Client: The target is a rhodanese-related sulfurtransferase from Mucilaginibacter: MSLLTELLLSPGTVVVDVRSPEEFNSGHAEASINIPLNELNTRLEELKQMKNIILCCASGMRSQMASQLLKQYGIDCCDGGSWVTIKNYSMN

The starting design is an 89-residue minibinder: SITLEGLFKKIFAAVDALGKGESAETLQNMINEIAYDFTHIPKKDFFKEVMRLMKKMSPKLLQLYMLVMAAVLDEDEKVMAEDEAAQNQ

Folding the sequences together gives this model.
């Protein structure tokens, strides 16, 4: 069982999808929330209150940038890569 | 080819244009050029410079920077998707 899979099973873990709302509405991992990449820096206080954050996007580039932003502000997070990968782990 | 310094000069020109209220067409042309150049930069070097620069930004500058960067990365993923479709034909 991978570290990502173990984190997904942990209580209180939040999957944050940083894609556009249009992309999110077209399909997303179950129970994920959408905070577009361009809005993350305005919602840092909300993100700081989350216990475990897994970031995802389409190909991994946006989630990598989101990860760098959050880590710079002292927010622990995990770059989960593609939302499709996250969705597949959640469906077990 | 484009240098890392040159790429970030274009990024901050787009940030300045956004802050000054330049047209959507002008901004999109700037974004397209940056996204094209981005494909030629090692991504590790790019994100290292992103980290360094974000430490120096005021909240207002960071907001504009994030808008530009999200648009660049959105355009980069669009180009990558089109390339994959072409290869499957």
């Amino acid at each position: 069982m991978s570290l990502l899979t173990e984190l997904l099973l942990s209580p209180g873990t939040v999957v944050v999808d940083v894609r556009s709302p249009e992309e999110f509405n077209s399909g997303h991992a179950e129970a994920s929330i959408n905070i577009p990449l361009n809005e993350l820096n305005t919602r840092l206080e909300e993100l700081k209150q989350m216990k475990n954050i897994i970031l995802c996007c389409a190909s991994g580039m946006r989630s990598q940038m989101a990860s760098q932003l959050l880590k710079q502000y002292g927010i622990d997070c995990c770059d989960g890569g593609s939302w499709v990968t996250i969705k597949n782990y959640s469906m077990n | 080819s484009i240098t890392l310094e040159g790429l970030f000069k274009k990024i901050f020109a787009a940030v300045d244009a956004l802050g000054k209220g330049e047209s959507a067409e002008t901004l999109q042309n700037m974004i397209n050029e940056i996204a094209y150049d981005f494909t030629h930069i090692p991504k590790k070097d790019f994100f290292k410079e992103v980290m360094r620069l974000m430490k120096k930004m005021s909240p207002k500058l960071l907001q504009l920077y994030m808008l530009v960067m999200a648009a660049v990365l959105d355009e980069d993923e669009k180009v990558m998707a089109e390339d994959e479709a072409a290869q499957n034909q």

Where do they meet?

Consultant: At a mostly helical site, where the target's hydrophobic L37, M61, M65 and L69 lie among polar residues such as S59, R62 and Q68. The binder faces it mainly with helices 3 and 4. All structures and binding effects discussed here come from computation, so none should be taken as a laboratory result.

Client: The first round is E77P, in binder helix 4. What happens?

Consultant: It is predicted to be tolerated, with no gain, so the starting design remains the current lead. Proline gives up a hydrogen bond to target S59 and a salt bridge to R62, but also removes a negative charge near target E23. These effects may offset each other, though the pose shifts too, which clouds the interpretation.

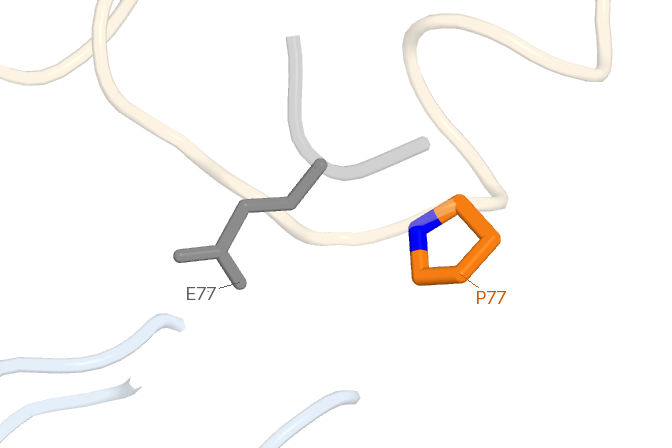
E77P, with the old binder laid onto the new pose and no target residue near enough to draw; close-ups show old side chains in gray, new ones in orange and target residues in blue. The close-ups each come from a single predicted structure, whose polar contacts are dashed; some don't hold up in repeat predictions, and the text doesn't count them.

Client: What about V50N, in helix 3?

Consultant: It is far superior by the score and becomes the current lead. Valine only grazes target M65, whereas asparagine rests against it and hydrogen-bonds to target Q68. Binder F46 also gains contact with M65, and binder F47 meets Q68, including through a backbone hydrogen bond, while binder L67 eases away from target N38. A small amide probably suits this border between hydrophobic and polar surface.

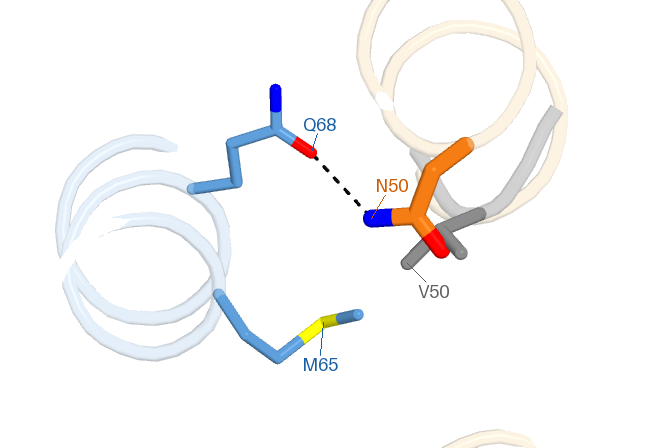
V50N beside target M65 and Q68.

Client: And L67N, in helix 4?

Consultant: The score is essentially unchanged, and leucine stays. Either side chain only brushes target N38, so there seems little to gain or lose.

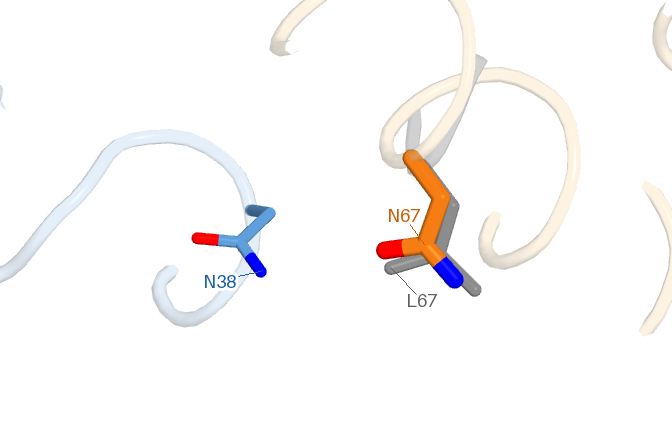
L67N with target N38.

Client: How does D76Y fare, further along that helix?

Consultant: It is predicted to be advantageous, making V50N/D76Y the current lead. Aspartate hardly reaches target M61, while tyrosine lies against it. An aromatic ring plausibly covers methionine's nonpolar side chain better than a short, charged group can.

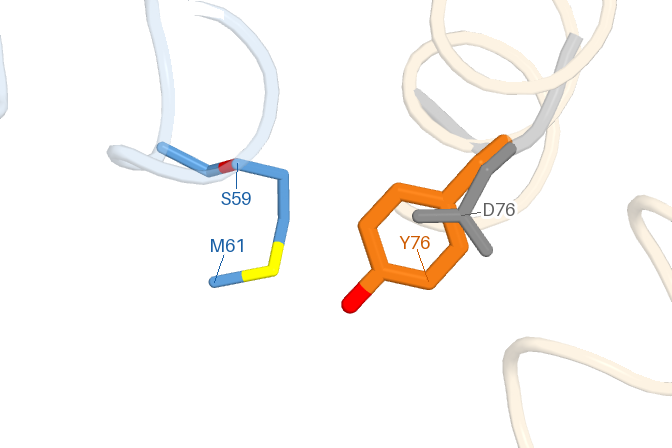
D76Y near target S59 and M61.

Client: What does N50V do in this background?

Consultant: The reversal is inferior by the score, so asparagine is kept. Valine here still contacts target M65 but cannot hydrogen-bond to Q68 through its side chain. That points to the polar bond as an important part of asparagine's contribution.

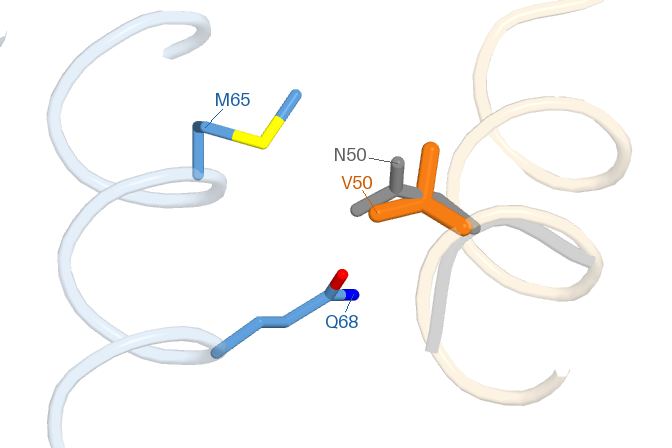
N50V with target M65 and Q68.

Client: What comes of M51E, also in helix 3?

Consultant: It is predicted to be tolerated, but is not carried forward. Glutamate sits against target Q68, which methionine only skims in the current lead. Closer contact alone evidently need not improve a design.

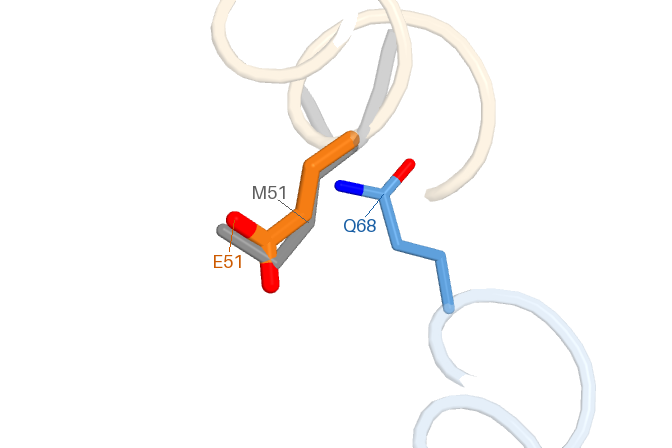
M51E beside target Q68.

Client: Back in helix 4, what about E77F?

Consultant: This mutation is predicted to be damaging. Glutamate hydrogen-bonds to S59 in a target loop and leans on target R62. Phenylalanine trades both for contact with target A58, which apparently does not make up for the lost polar partners.

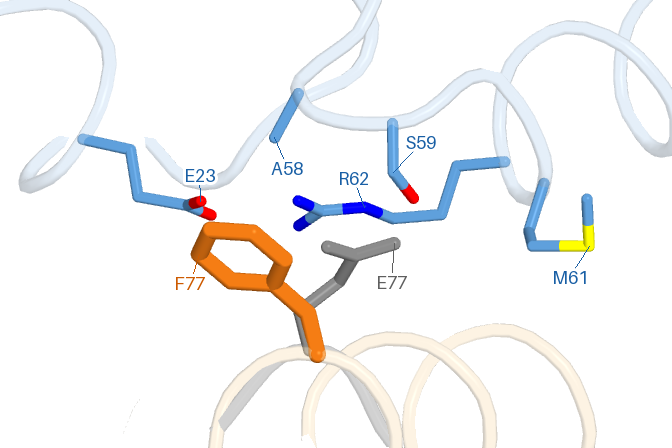
E77F among target E23, A58, S59, M61 and R62.

Client: And A70W, in the same helix?

Consultant: It is inferior by the score. Alanine nestles against target L37 and N38. Tryptophan keeps both and reaches target S20, but the salt bridge from binder D74 to target R62 disappears. The bulky ring may disturb the neighboring fit.

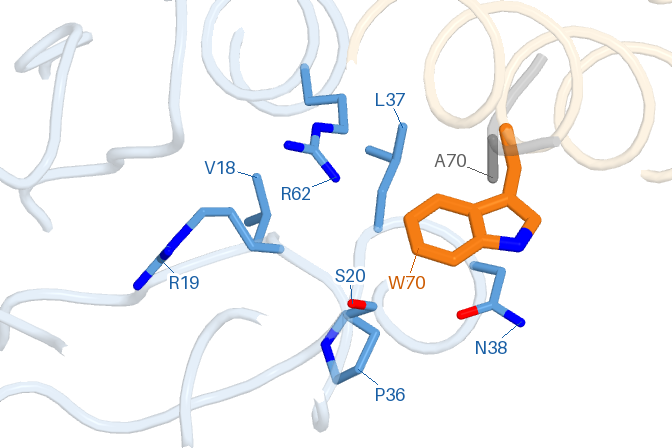
A70W with nearby target residues, including S20, L37, N38 and R62.

Client: How does E77D compare with the current lead?

Consultant: The two are about level by the score, so glutamate stays. Aspartate preserves the hydrogen bond to target S59 and the contact with R62, and adds a salt bridge to that arginine. Either acid seems able to serve this polar patch.

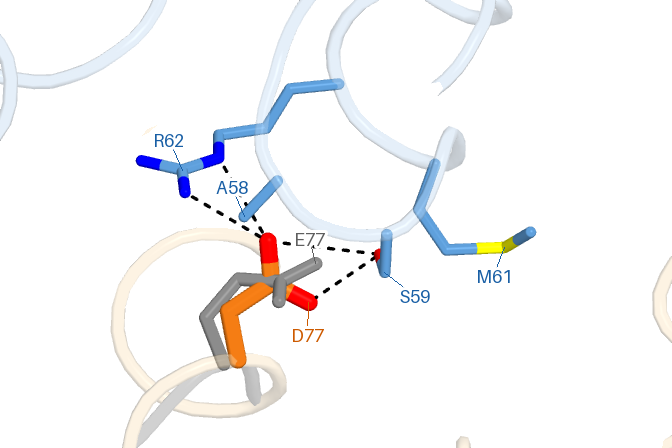
E77D near target A58, S59, M61 and R62.

Client: What does the round with L73F show?

Consultant: The change is predicted to be damaging. From helix 4, both leucine and phenylalanine touch target M61, R62 and M65, but with the ring present, binder E77 loses its contact with R62. Shape may therefore matter as well as hydrophobicity, though the contacts explain this only partly.

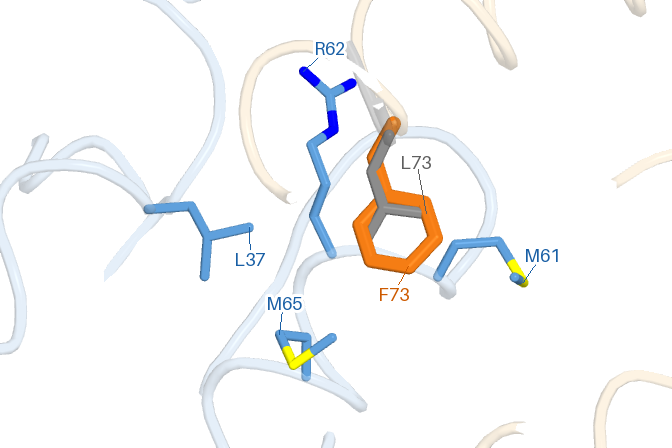
L73F among target L37, M61, R62 and M65.

Client: And F47M, in helix 3?

Consultant: It is predicted to be tolerated, without displacing the current lead. Methionine still meets target M61, Q64 and M65 and keeps the backbone hydrogen bond to Q68, though it no longer lies against that glutamine. Binder F46 and Y76 also lose their respective contacts with target M65 and M61. A flexible hydrophobic side chain nevertheless appears adequate here.

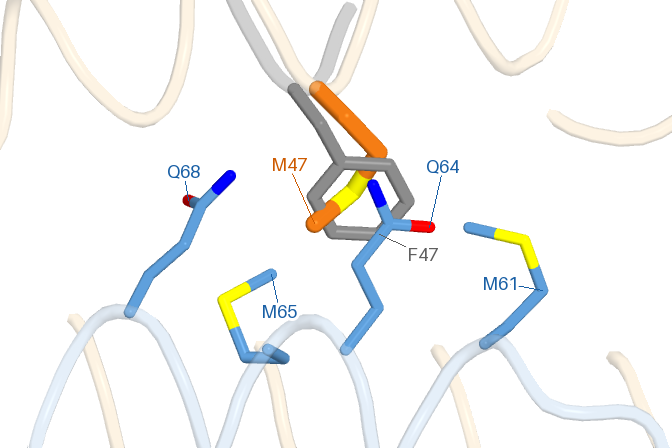
F47M facing target M61, Q64, M65 and Q68.

Client: What about Q63H, in helix 4?

Consultant: It is neutral by the score and is not adopted. Glutamine and histidine both make only glancing contact with target N41 and T42, suggesting a peripheral position.

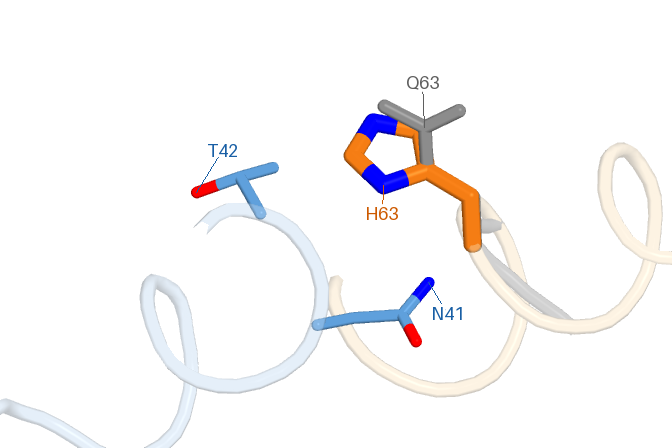
Q63H near target N41 and T42.

Client: And next door, L62N?

Consultant: This is predicted to be tolerated, leaving the current lead in place. Leucine's contacts with target L69 and Y73 give way to hydrogen bonds with target N41 and Q72, and binder Q63 settles against N41. The new polar interactions seem to roughly repay the lost hydrophobic ones.

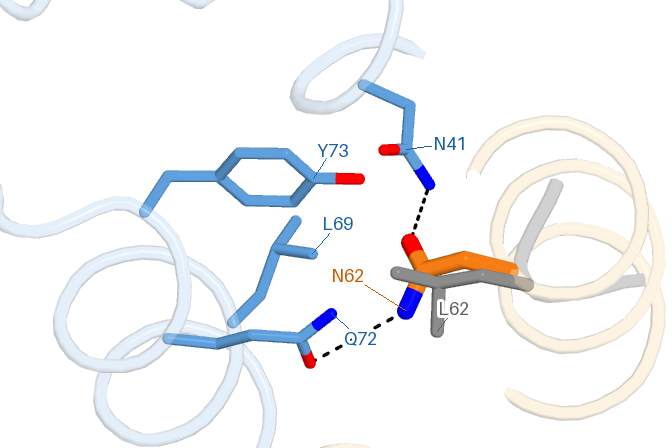
L62N with target N41, L69, Q72 and Y73.

Client: What happens with K43A, in helix 3?

Consultant: The score hardly moves, and lysine is retained. Alanine still touches target M61, so lysine's length and charge appear unnecessary for that contact.

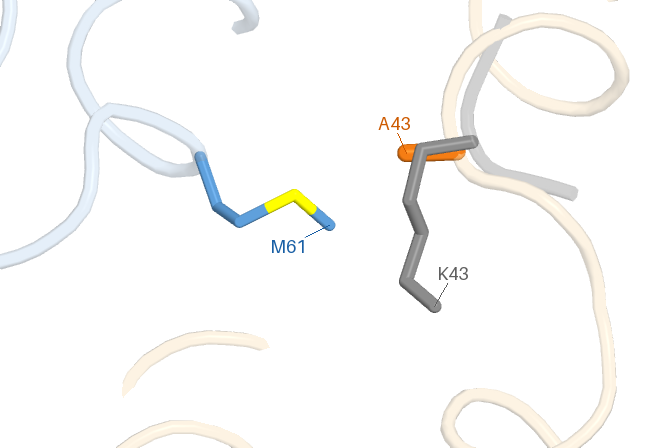
K43A beside target M61.

Client: How about M66Y, in helix 4?

Consultant: It is predicted to be tolerated, though methionine stays. Tyrosine keeps the contacts with target L37, M65 and L69, adds N41, and hydrogen-bonds to the backbone of L37. Binder L73 gains target L37, while binder F46 loses target M65 and binder L62 loses target L69. The patch seems to accommodate a ring, with no net benefit.

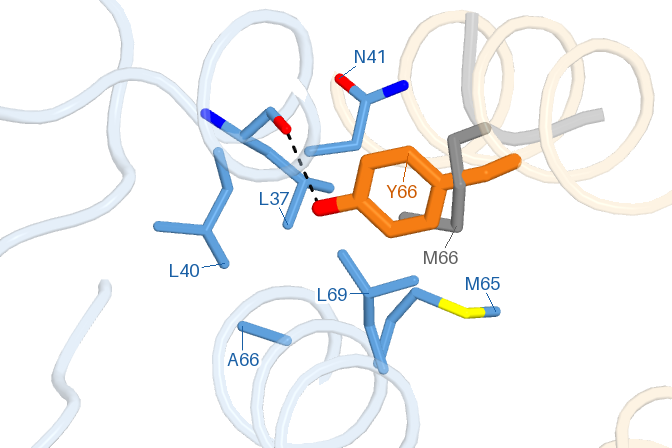
M66Y amid target residues including L37, N41, M65 and L69.

Client: And M66R?

Consultant: It is far inferior by the score. Methionine lies against target L37, M65 and L69, but the arginine variant cannot be placed reliably on the target, so its contacts are unknown. A likely cause is the cost of burying a charge among hydrophobic side chains, which uncharged tyrosine avoids.

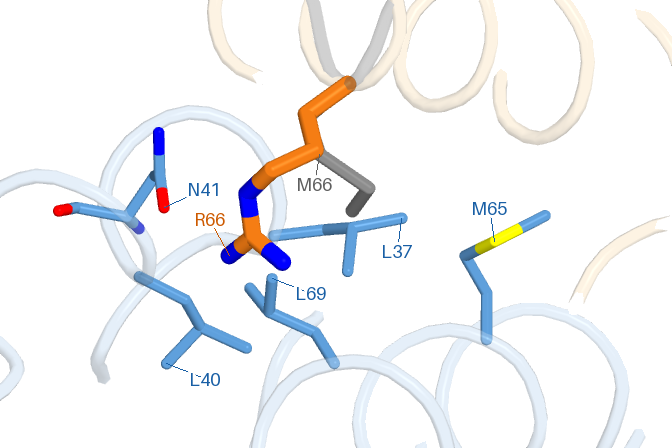
M66R laid onto the earlier design's pose, with target L37, L40, N41, M65 and L69.

Client: Which design is best overall?

Consultant: V50N/D76Y, which is far superior to the start by the score and has a confidently predicted interface: SITLEGLFKKIFAAVDALGKGESAETLQNMINEIAYDFTHIPKKDFFKENMRLMKKMSPKLLQLYMLVMAAVLDEYEKVMAEDEAAQNQ

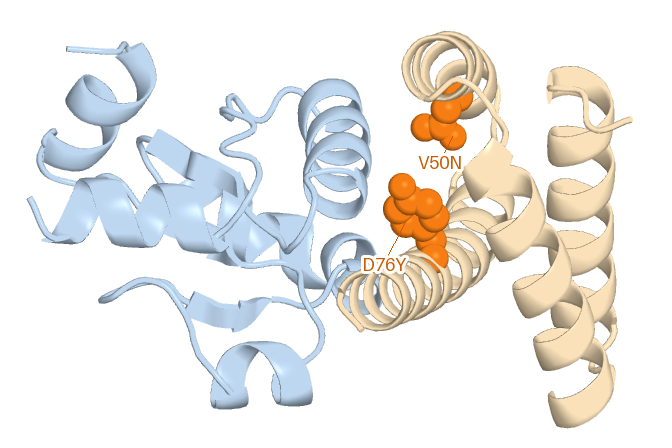
The final complex, with the target pale blue, the binder pale orange and the V50N/D76Y side chains as orange spheres.

Client: So what does this target want from a binder?

Consultant: The predictions favor hydrophobic cover for target L37, M61, M65 and L69, bordered by well-placed polar groups. On the binder, that means phenylalanine or methionine at 47, methionine or tyrosine at 66, small alanine at 70, leucine at 73 and tyrosine at 76. Binder F38, F46, M54 and M69 add to that cover, although no mutation tests them.

For polar contacts, the predictions favor asparagine at binder 50, facing target Q68, and an acid over phenylalanine at 77, near target S59 and R62, although proline is tolerated there in the starting design with a shifted pose. Binder 43, 51, 62, 63 and 67 each accept the one substitution tried. The changes to avoid are valine at 50, a return to aspartate at 76, tryptophan at 70, phenylalanine at 73 or 77, and especially arginine at 66, where the binder faces hydrophobic surface.